Mutations in a nanobody designed against a DUF2267 domain-containing protein

The target is a DUF2267 domain-containing protein from Nostocales, possibly a single domain of it: MQYEEFITHVQSLALSDSRVEAERATRATLETIQERIPAEEVQALAEQLPGEIRNYLETSQGQPGQIFNLQEFINRTSQKENIEPTTAAIHVRAVFAVLQNAVVPEKFASFHAYFSHDYEELFTSASSSEVST

The starting nanobody, numbered sequentially rather than by an antibody scheme, is: EVQLVESGGGLVQAGGSLRLSCAASGFTSSDYSTTWYRQAPGKEREWVAAIFPSGATSYADSVKGRFTISRDNSKNTVYLQMNSLKPEDTAVYYCNVIELLGGGLHLNYWGQGTQVTVSS

The predicted pose of the binder on its target:
């Protein structure tokens, strides 16, 4: 998936009229991801992404490997975008959905493994569908 | 101290079934992910399946529809039910657990592995 396609999907899922807003949402979410997962996992995720998107992870100056809940994730993203937390939540969901399609299943599962159960809404594949068959 | 014990491996004919277990003890967090990997001789380790803290699951394409990962929280045990086994499923199977602790700490644990051999 290339940079333009990534941003176009984020813009569509965020219901945004602004490509600049979609780019800021992508940057802020990836910078917050860089803080939330171990440095080795940040590098593994970045290798799956197109160069401009990868740059958002690689140039982020936050301390990696911090453990915080979904509300704090949204609050940090809101601060990085300078936008209300309710809008940032929409942006975070959009970026996570695009990441799931941009990253091979093994690497996305490795990324997912570092998130506590309160993050489940960001991982849109419903967990119960395989239990009923 | 966390300990992981895999079990349930063995020799089985093609088309048969096995159930692997990854029993965990010593966890201090209720939030952990378990992933099964496998490694055949002379090959790189291959991702097989994962179960996340929410109970959501993910599978490699090569095992989807044949393998089912599940968790029994009362026993701190994760299972891999392997049906319709093929000779290419022959490998040592490892469980990997990521435990999420407060204070910015997460710990990564590996079991010793259990051999699965599928005869043609």
């Amino acid at each position: 998936m290339q940079y333009e396609e990534f941003i176009t999907h984020v813009q569509s899922l965020a219901l945004s009229d602004s490509r600049v807003e979609a780019e800021r949402a992508t940057r802020a979410t990836l910078e917050t991801i860089q803080e939330r997962i171990p440095a080795e996992e940040v590098q593994a995720l970045a290798e799956q992404l197109p160069g401009e998107i990868r740059n958002y992870l690689e140039t982020s100056q936050g301390q990696p490997g911090q453990i915080f809940n979904l509300q704090e994730f949204i609050n940090r993203t809101s601060q990085k975008e300078n936008i209300e937390p309710t809008t940032a939540a929409i942006h975070v969901r959009a970026v996570f959905a695009v990441l799931q399609n941009a990253v091979v299943p093994e690497k996305f599962a490795s990324f997912h493994a570092y998130f506590s159960h309160d993050y489940e809404e960001l991982f849109t594949s419903a967990s119960s569908s395989e239990v009923s068959t | 101290e966390v300990q992981l014990v895999e079990s349930g491996g063995g020799l089985v004919q093609a088309g048969g079934s096995l159930r692997l277990s990854c029993a965990a003890s010593g966890f201090t967090s209720s939030d952990y992910s378990t992933t099964w990997y496998r490694q055949a001789p002379g090959k790189e380790r291959e991702w097989v399946a994962a179960i996340f803290p929410s109970g959501a699951t993910s599978y490699a394409d090569s095992v989807k529809g044949r393998f089912t990962i599940s968790r029994d929280n009362s026993k701190n045990t994760v299972y891999l039910q392997m049906n319709s086994l093929k000779p290419e499923d022959t490998a040592v199977y490892y469980c990997n657990v990521i435990e999420l602790l407060g204070g910015g700490l997460h710990l990564n644990y590996w079991g010793q592995g259990t051999q699965v051999t599928v005869s043609s």

All structures and binding outcomes described here are computed predictions, and none comes from an assay.

The first variant, D31K+F52Y+L101V, is expected to reduce affinity greatly relative to the starting nanobody, which remains the working design. Before mutation, Asp31 in the binder's CDR1 rests on target Ser116 and hydrogen bonds to His117. Phe52 in CDR2 lies against target Ala109, His112 and Ala113, while Leu101 in CDR3 only grazes target Ile67. The variant has no reliable pose. Reversing the charge at position 31 may disrupt the bond to His117, but the three mutations cannot be separated.

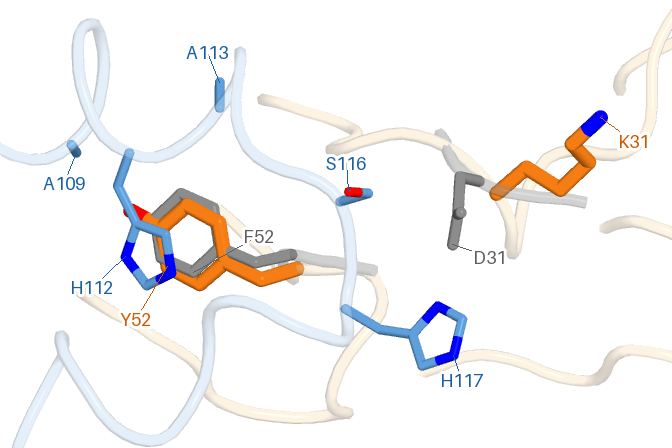
F52Y and D31K, overlaid on the earlier pose near target Ala109, His112, Ala113, Ser116 and His117, with old side chains gray, new ones orange and target residues blue. The close-ups each come from a single predicted structure, whose polar contacts are dashed; a bond that most other predictions lack is treated as absent in the text.

With L101F, predicted binding is essentially unchanged, and the working design is kept. Phenylalanine brushes target Ile67 just as leucine does. The position appears to lie at the margin of the interface, where a larger hydrophobic side chain finds little extra surface to cover.

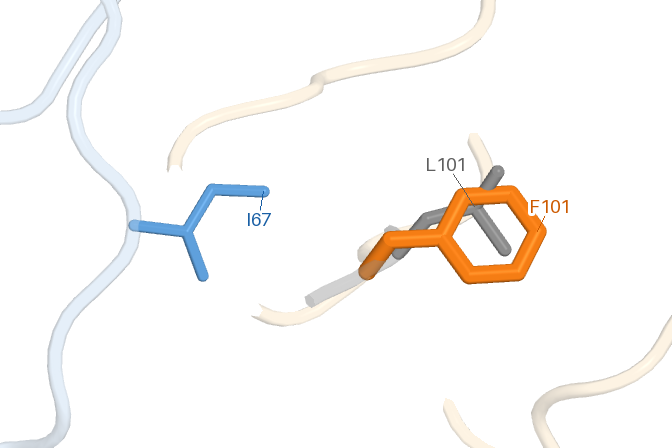
L101F beside target Ile67.

For T57R+I98W+G104I, the modelled interaction gets much weaker, and the variant is dropped. In the working design, Thr57 in CDR2 has no stable target contact, Ile98 in CDR3 sits against target Tyr114, and Gly104 skims target Gly65, Gln66 and Ile67. No dependable pose emerges. Tryptophan could crowd Tyr114, and a branched residue in place of glycine could restrict the loop, though neither effect is isolated.

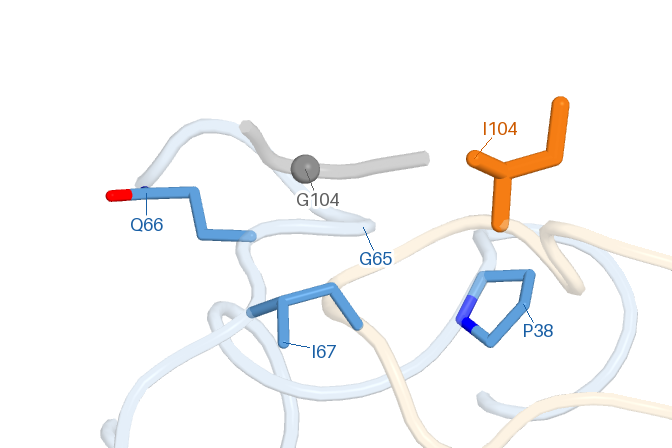
G104I, overlaid on the earlier pose near target Pro38, Gly65, Gln66 and Ile67.

Y32R+F52Y+A56S gives far weaker predicted binding and is not retained. Binder Tyr32 has no lasting contact with the target, Phe52 covers the target helix at Ala109, His112 and Ala113, and Ala56 lightly touches target His112 and Glu120. The variant cannot be placed with confidence, and the old contacts do not identify the cause. Tyr32 might support the shape of CDR1 without touching the target.

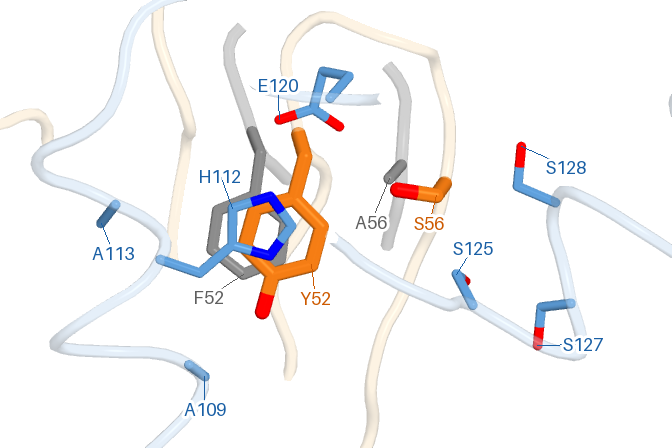
F52Y and A56S with target Ala109, His112, Ala113, Glu120 and nearby serines.

The single mutation I98V is expected to reduce affinity, so isoleucine stays. Binder Ile98 packs against target Tyr114, and valine keeps its branching while being one carbon shorter. The resulting pose is uncertain, but the loss suggests that the full reach of isoleucine is needed to meet the aromatic ring.

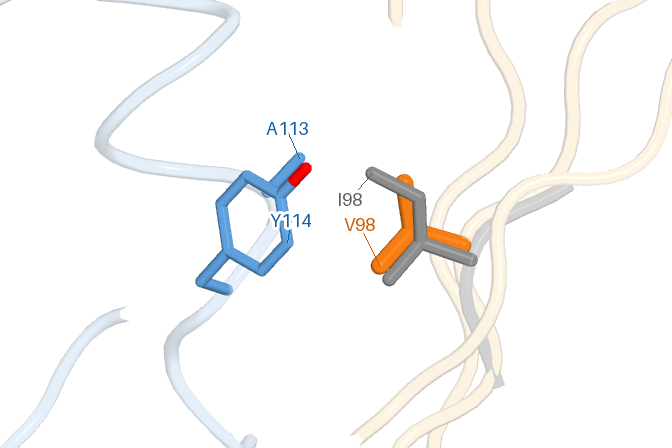
I98V beside target Ala113 and Tyr114.

With I98M at the same position, predicted binding is much weaker, and the working design stands. Methionine is hydrophobic and similar in volume to isoleucine, but it is unbranched and more flexible, and the model finds no settled pose. Together with the valine result, this implies that packing against target Tyr114 depends on shape as well as hydrophobicity.

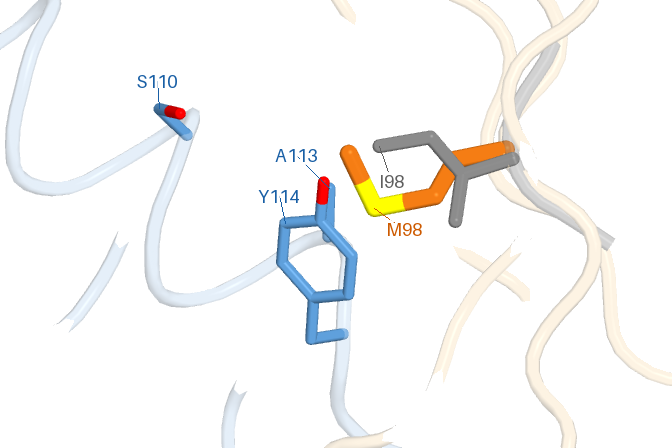
I98M, overlaid on the earlier pose near target Ser110, Ala113 and Tyr114.

S33W makes the modelled interaction far weaker and is discarded. Ser33 in CDR1 nestles against target Ala113 and hydrogen bonds to its backbone. Tryptophan removes that hydroxyl and puts a large ring system where the binder closely approaches the target helix. No reliable pose results, probably because the indole does not fit and cannot reproduce the bond.

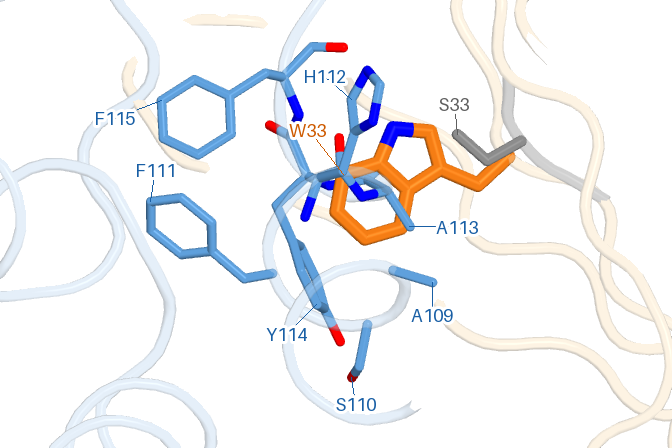
S33W, overlaid on the earlier pose beside target Ala109 through Phe115.

The combination F52Y+G104E+N108K is expected to reduce affinity sharply, leaving the working design as it is. Beyond altering the ring that lies on target Ala109, His112 and Ala113, it charges two peripheral CDR3 positions: Gly104, near target Gly65 to Ile67, and Asn108, at the edge of target Tyr114. The variant's placement is uncertain. Charges beside largely nonpolar surfaces may be costly, but no single mutation can be blamed.

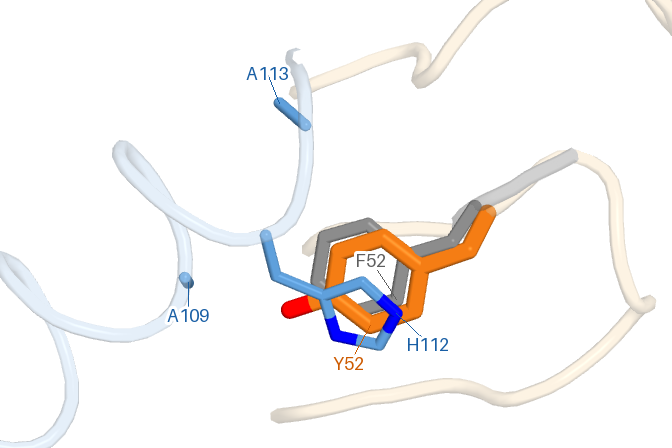
F52Y, overlaid on the earlier pose near target Ala109, His112 and Ala113.

For G55S+I98Y+H106F, predicted binding is much weaker, and none of the mutations is kept. Gly55 in CDR2 makes no steady target contact. Binder Ile98 and His106, however, both lean on target Tyr114, and His106 also meets target Pro38, Gly65 and Ile67. The variant yields no trustworthy pose. Enlarging both CDR3 side chains may overfill the space around Tyr114, consistent with the other substitutions of Ile98.

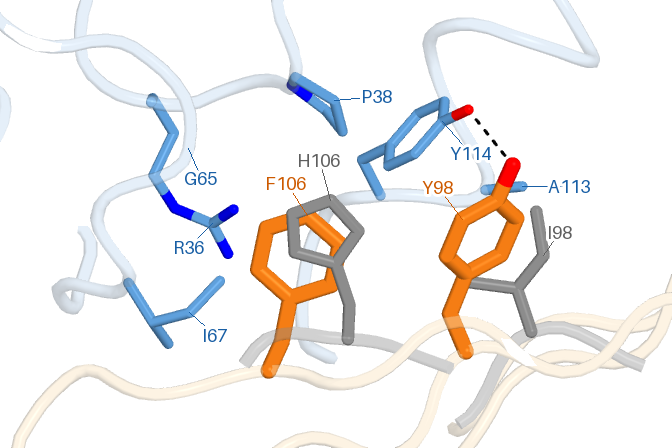
H106F and I98Y among target Arg36, Pro38, Gly65, Ile67, Ala113 and Tyr114.

D31R+F52Y+G55D weakens the modelled interaction and is set aside. A basic residue again replaces the aspartate that bonds to target His117, while the ring at position 52 gains a hydroxyl and the noncontacting Gly55 becomes acidic. Without a reliable pose, the cause is unresolved. Both variants with a positive charge at binder position 31 fare poorly, but both also carry other mutations.

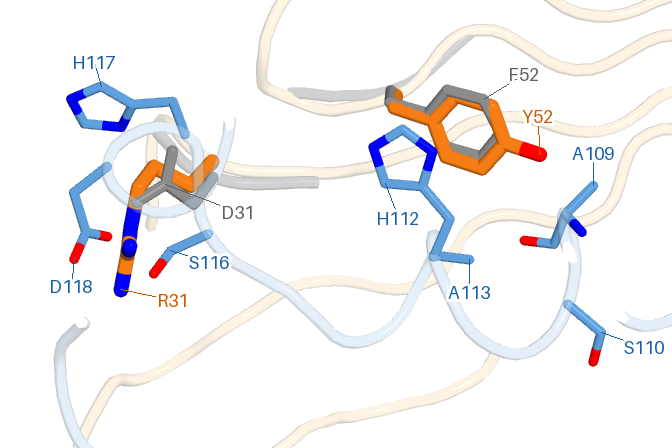
F52Y and D31R, overlaid on the earlier pose near target Ala109, His112, Ala113, Ser116, His117 and Asp118.

S33G+T57R+L100M is expected to reduce affinity and is not adopted. Here the binder shifts on the target. Gly33 loses the hydrogen bond and packing that serine makes with target Ala113, and Arg57 only grazes target Glu130 and Val131. In CDR3, Leu100 lies on target Tyr114, Phe115 and Ser116, whereas Met100 meets Pro38, Gly65, Ile67 and Tyr114.

Binder Asp31 trades its original hydrogen bond to target His117 for one between their backbones, and both Asp31 and Pro53 leave target Ser116. Binder Pro53 gains packing on target Glu120, and Ser54 gains a backbone hydrogen bond to it. These new contacts apparently do not make up for the lost ones.

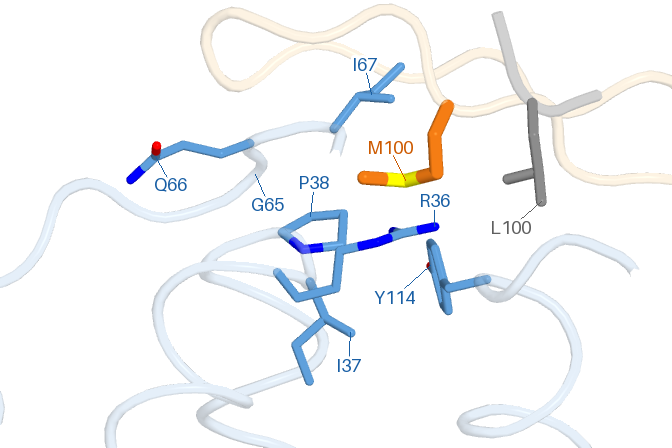
L100M near target Arg36, Pro38, Gly65, Ile67 and Tyr114.

With F52V+G55E+L100F, the modelled interaction gets far weaker, so the working design is unchanged. Valine removes the ring that spans target Ala109, His112 and Ala113, and phenylalanine adds bulk where Leu100 fits against target Tyr114 to Ser116. Glutamate replaces the noncontacting Gly55. No clear pose is obtained, and underfilling one site, overfilling the other or straining the CDR2 turn could each contribute.

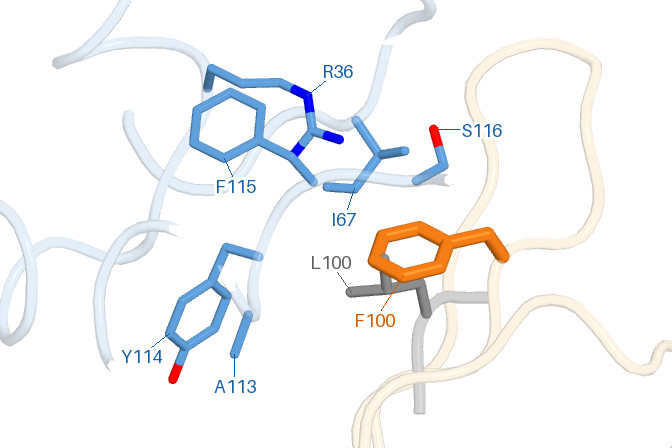
L100F near target Arg36, Ile67 and Ala113 through Ser116.

Y59F leads to weaker predicted binding, and tyrosine is retained. Neither residue at this CDR2 position makes a steady contact with the target, so the contacts do not explain the loss. The hydroxyl may serve a role within the nanobody itself.

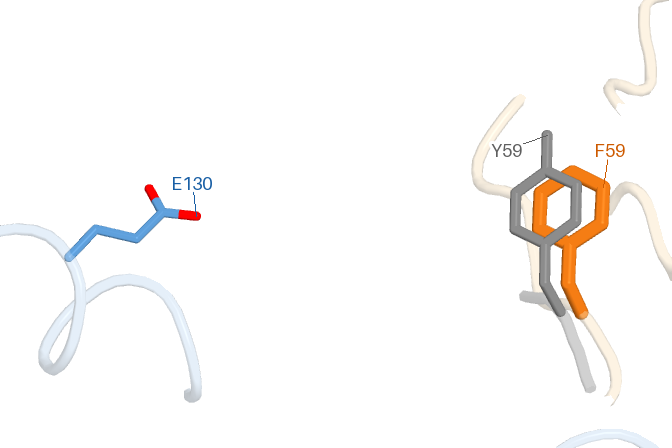
Y59F with target Glu130.

P53L+S54D+G104W is expected to reduce affinity substantially and is not carried forward. In the working design, Pro53 rests on target Ser116 and His117, Ser54 packs against and hydrogen bonds to target Glu120, and Gly104 skirts the target loop at Gly65 to Ile67. The variant has no well-defined pose. Aspartate would replace a hydrogen bond donor with a charge that repels Glu120, although losing the rigid proline or adding tryptophan may matter as much.

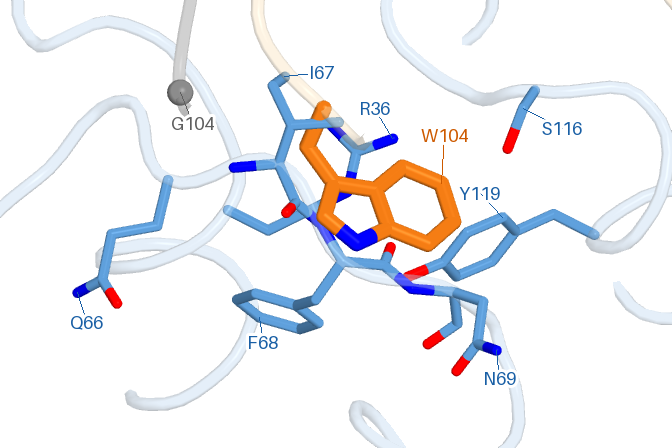
G104W, overlaid on the earlier pose near target Arg36, Gln66, Ile67, Phe68 and Tyr119.

A56S, now on its own, is expected to enhance affinity and becomes the working design. Alanine at this CDR2 position makes only slight contact with target His112 and Glu120. Serine hydrogen bonds to Glu120, joining binder Ser54 at that residue, and binder Asp31 gains packing on target His117. A small hydroxyl donor suits a carboxylate, which probably explains the gain. The poor showing of Y32R+F52Y+A56S therefore likely stems from the accompanying mutations.

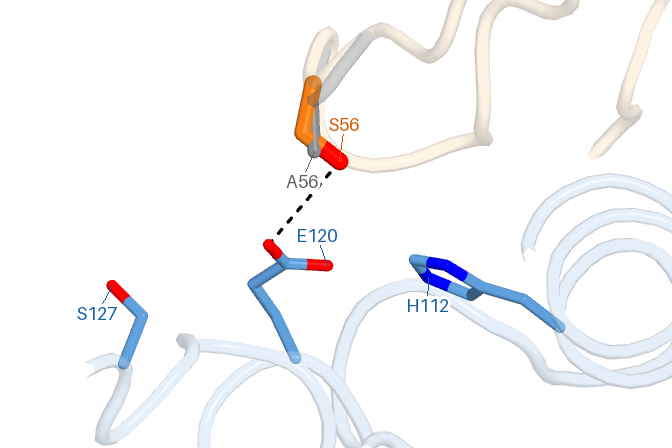
A56S with target His112, Glu120 and Ser127.

When F52Y+G102E+L107R is added to the Ser56 design, predicted binding is stronger, and all three mutations pass into the working design. Tyr52 covers target Ala109, His112 and Ala113 as phenylalanine does, and CDR3 positions 102 and 107 make no stable target contact before or after. Packing on target His117 is gained by binder Ser54 and lost by Asp31. These small changes do not explain the gain or assign it to one mutation. Tyrosine is evidently compatible with this site, so the earlier losses involving F52Y may reflect its partner mutations.

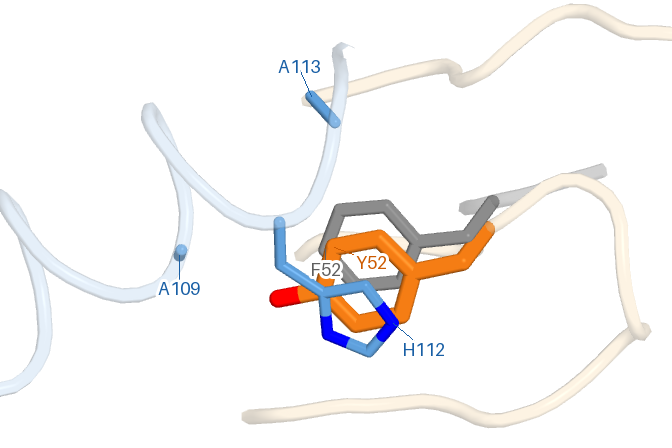
F52Y against target Ala109, His112 and Ala113.

Y52N makes the modelled interaction much weaker, and Tyr52 stays. Asparagine hydrogen bonds to target His112 and packs against it, but no longer covers Ala109 or Ala113. Binder Ser33 also loses its bond to the Ala113 backbone, and Pro53 loses contact with target Ser116 and His117. The aromatic ring thus appears to cover the flat, alanine-rich helix face and keep neighboring contacts in place, which a new polar bond does not compensate for.

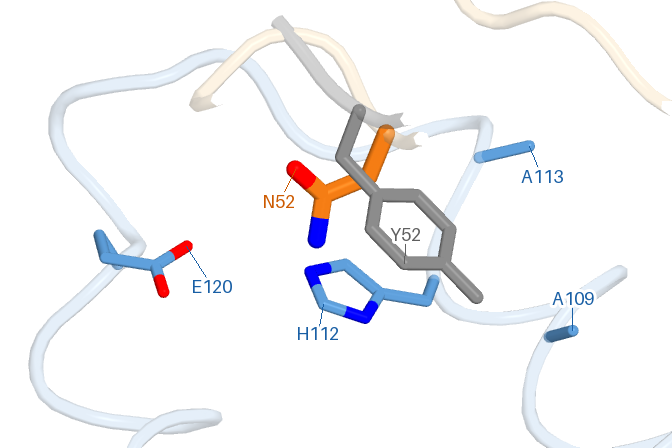
Y52N with target Ala109, His112, Ala113 and Glu120.

With L101A, predicted binding is stronger, and the variant becomes the working design. Alanine, like leucine, merely grazes target Ile67. The difference appears at binder His106, which gains a hydrogen bond to target Arg36 and recovers the packing on Gly65 and Ile67 seen in the starting design. Since phenylalanine at position 101 makes no appreciable difference, bulk there seems dispensable, and a small residue may let CDR3 settle more favorably.

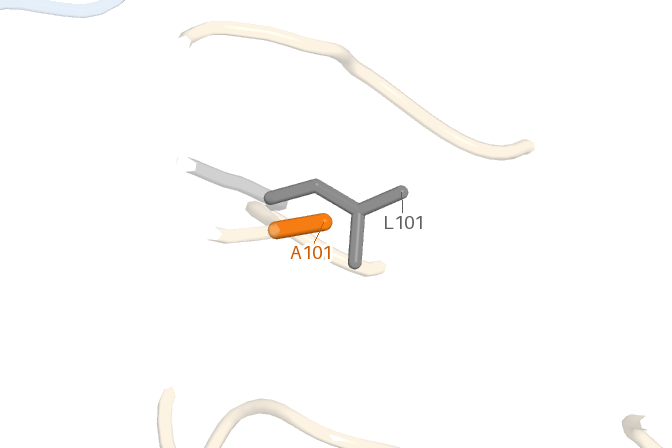
L101A, with no target residue close enough to be drawn.

The best design overall carries F52Y+A56S+L101A+G102E+L107R. It has a confidently modelled interface, and its predicted binding is far stronger than that of the starting nanobody: EVQLVESGGGLVQAGGSLRLSCAASGFTSSDYSTTWYRQAPGKEREWVAAIYPSGSTSYADSVKGRFTISRDNSKNTVYLQMNSLKPEDTAVYYCNVIELAEGGLHRNYWGQGTQVTVSS

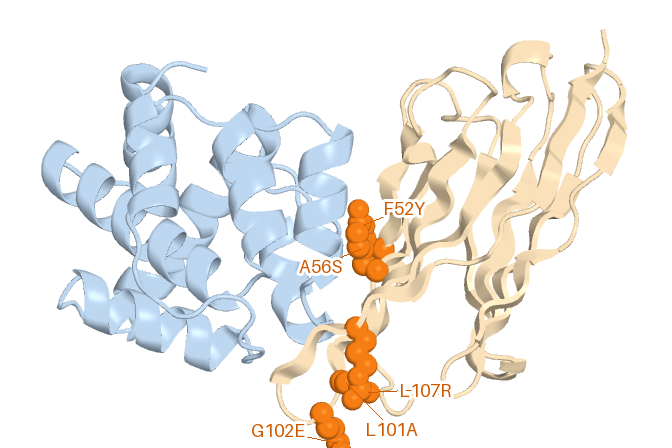
The whole final complex, with the target pale blue, the binder pale orange and side chains that differ from the start as orange spheres.

For this target, the predictions favor a binder that covers the helix face at Ala109, His112 and Ala113 with an aromatic residue at position 52 and approaches the Ala113 backbone with a small hydroxyl at position 33. Framework Trp47, which is never varied, extends this coverage to target Pro105 and Glu106. Target Tyr114 is best served by isoleucine at binder position 98, accompanied by Leu100 and by His106, which also reaches target Arg36 and the loop at Gly65 and Ile67. On the polar side, the favored design keeps Asp31 and Pro53 against target Ser116 and His117, and offers serines at positions 54 and 56 to target Glu120. Alanine is preferred at the marginal position 101.

The predictions argue against bulk at binder position 33, loss of the ring at 52, reshaping of Ile98 and removal of the Tyr59 hydroxyl. Positive charge at 31, negative charge at 54 and replacement of Gly55, Leu100 or Gly104 also appear unfavorable, although that evidence comes only from combined mutations.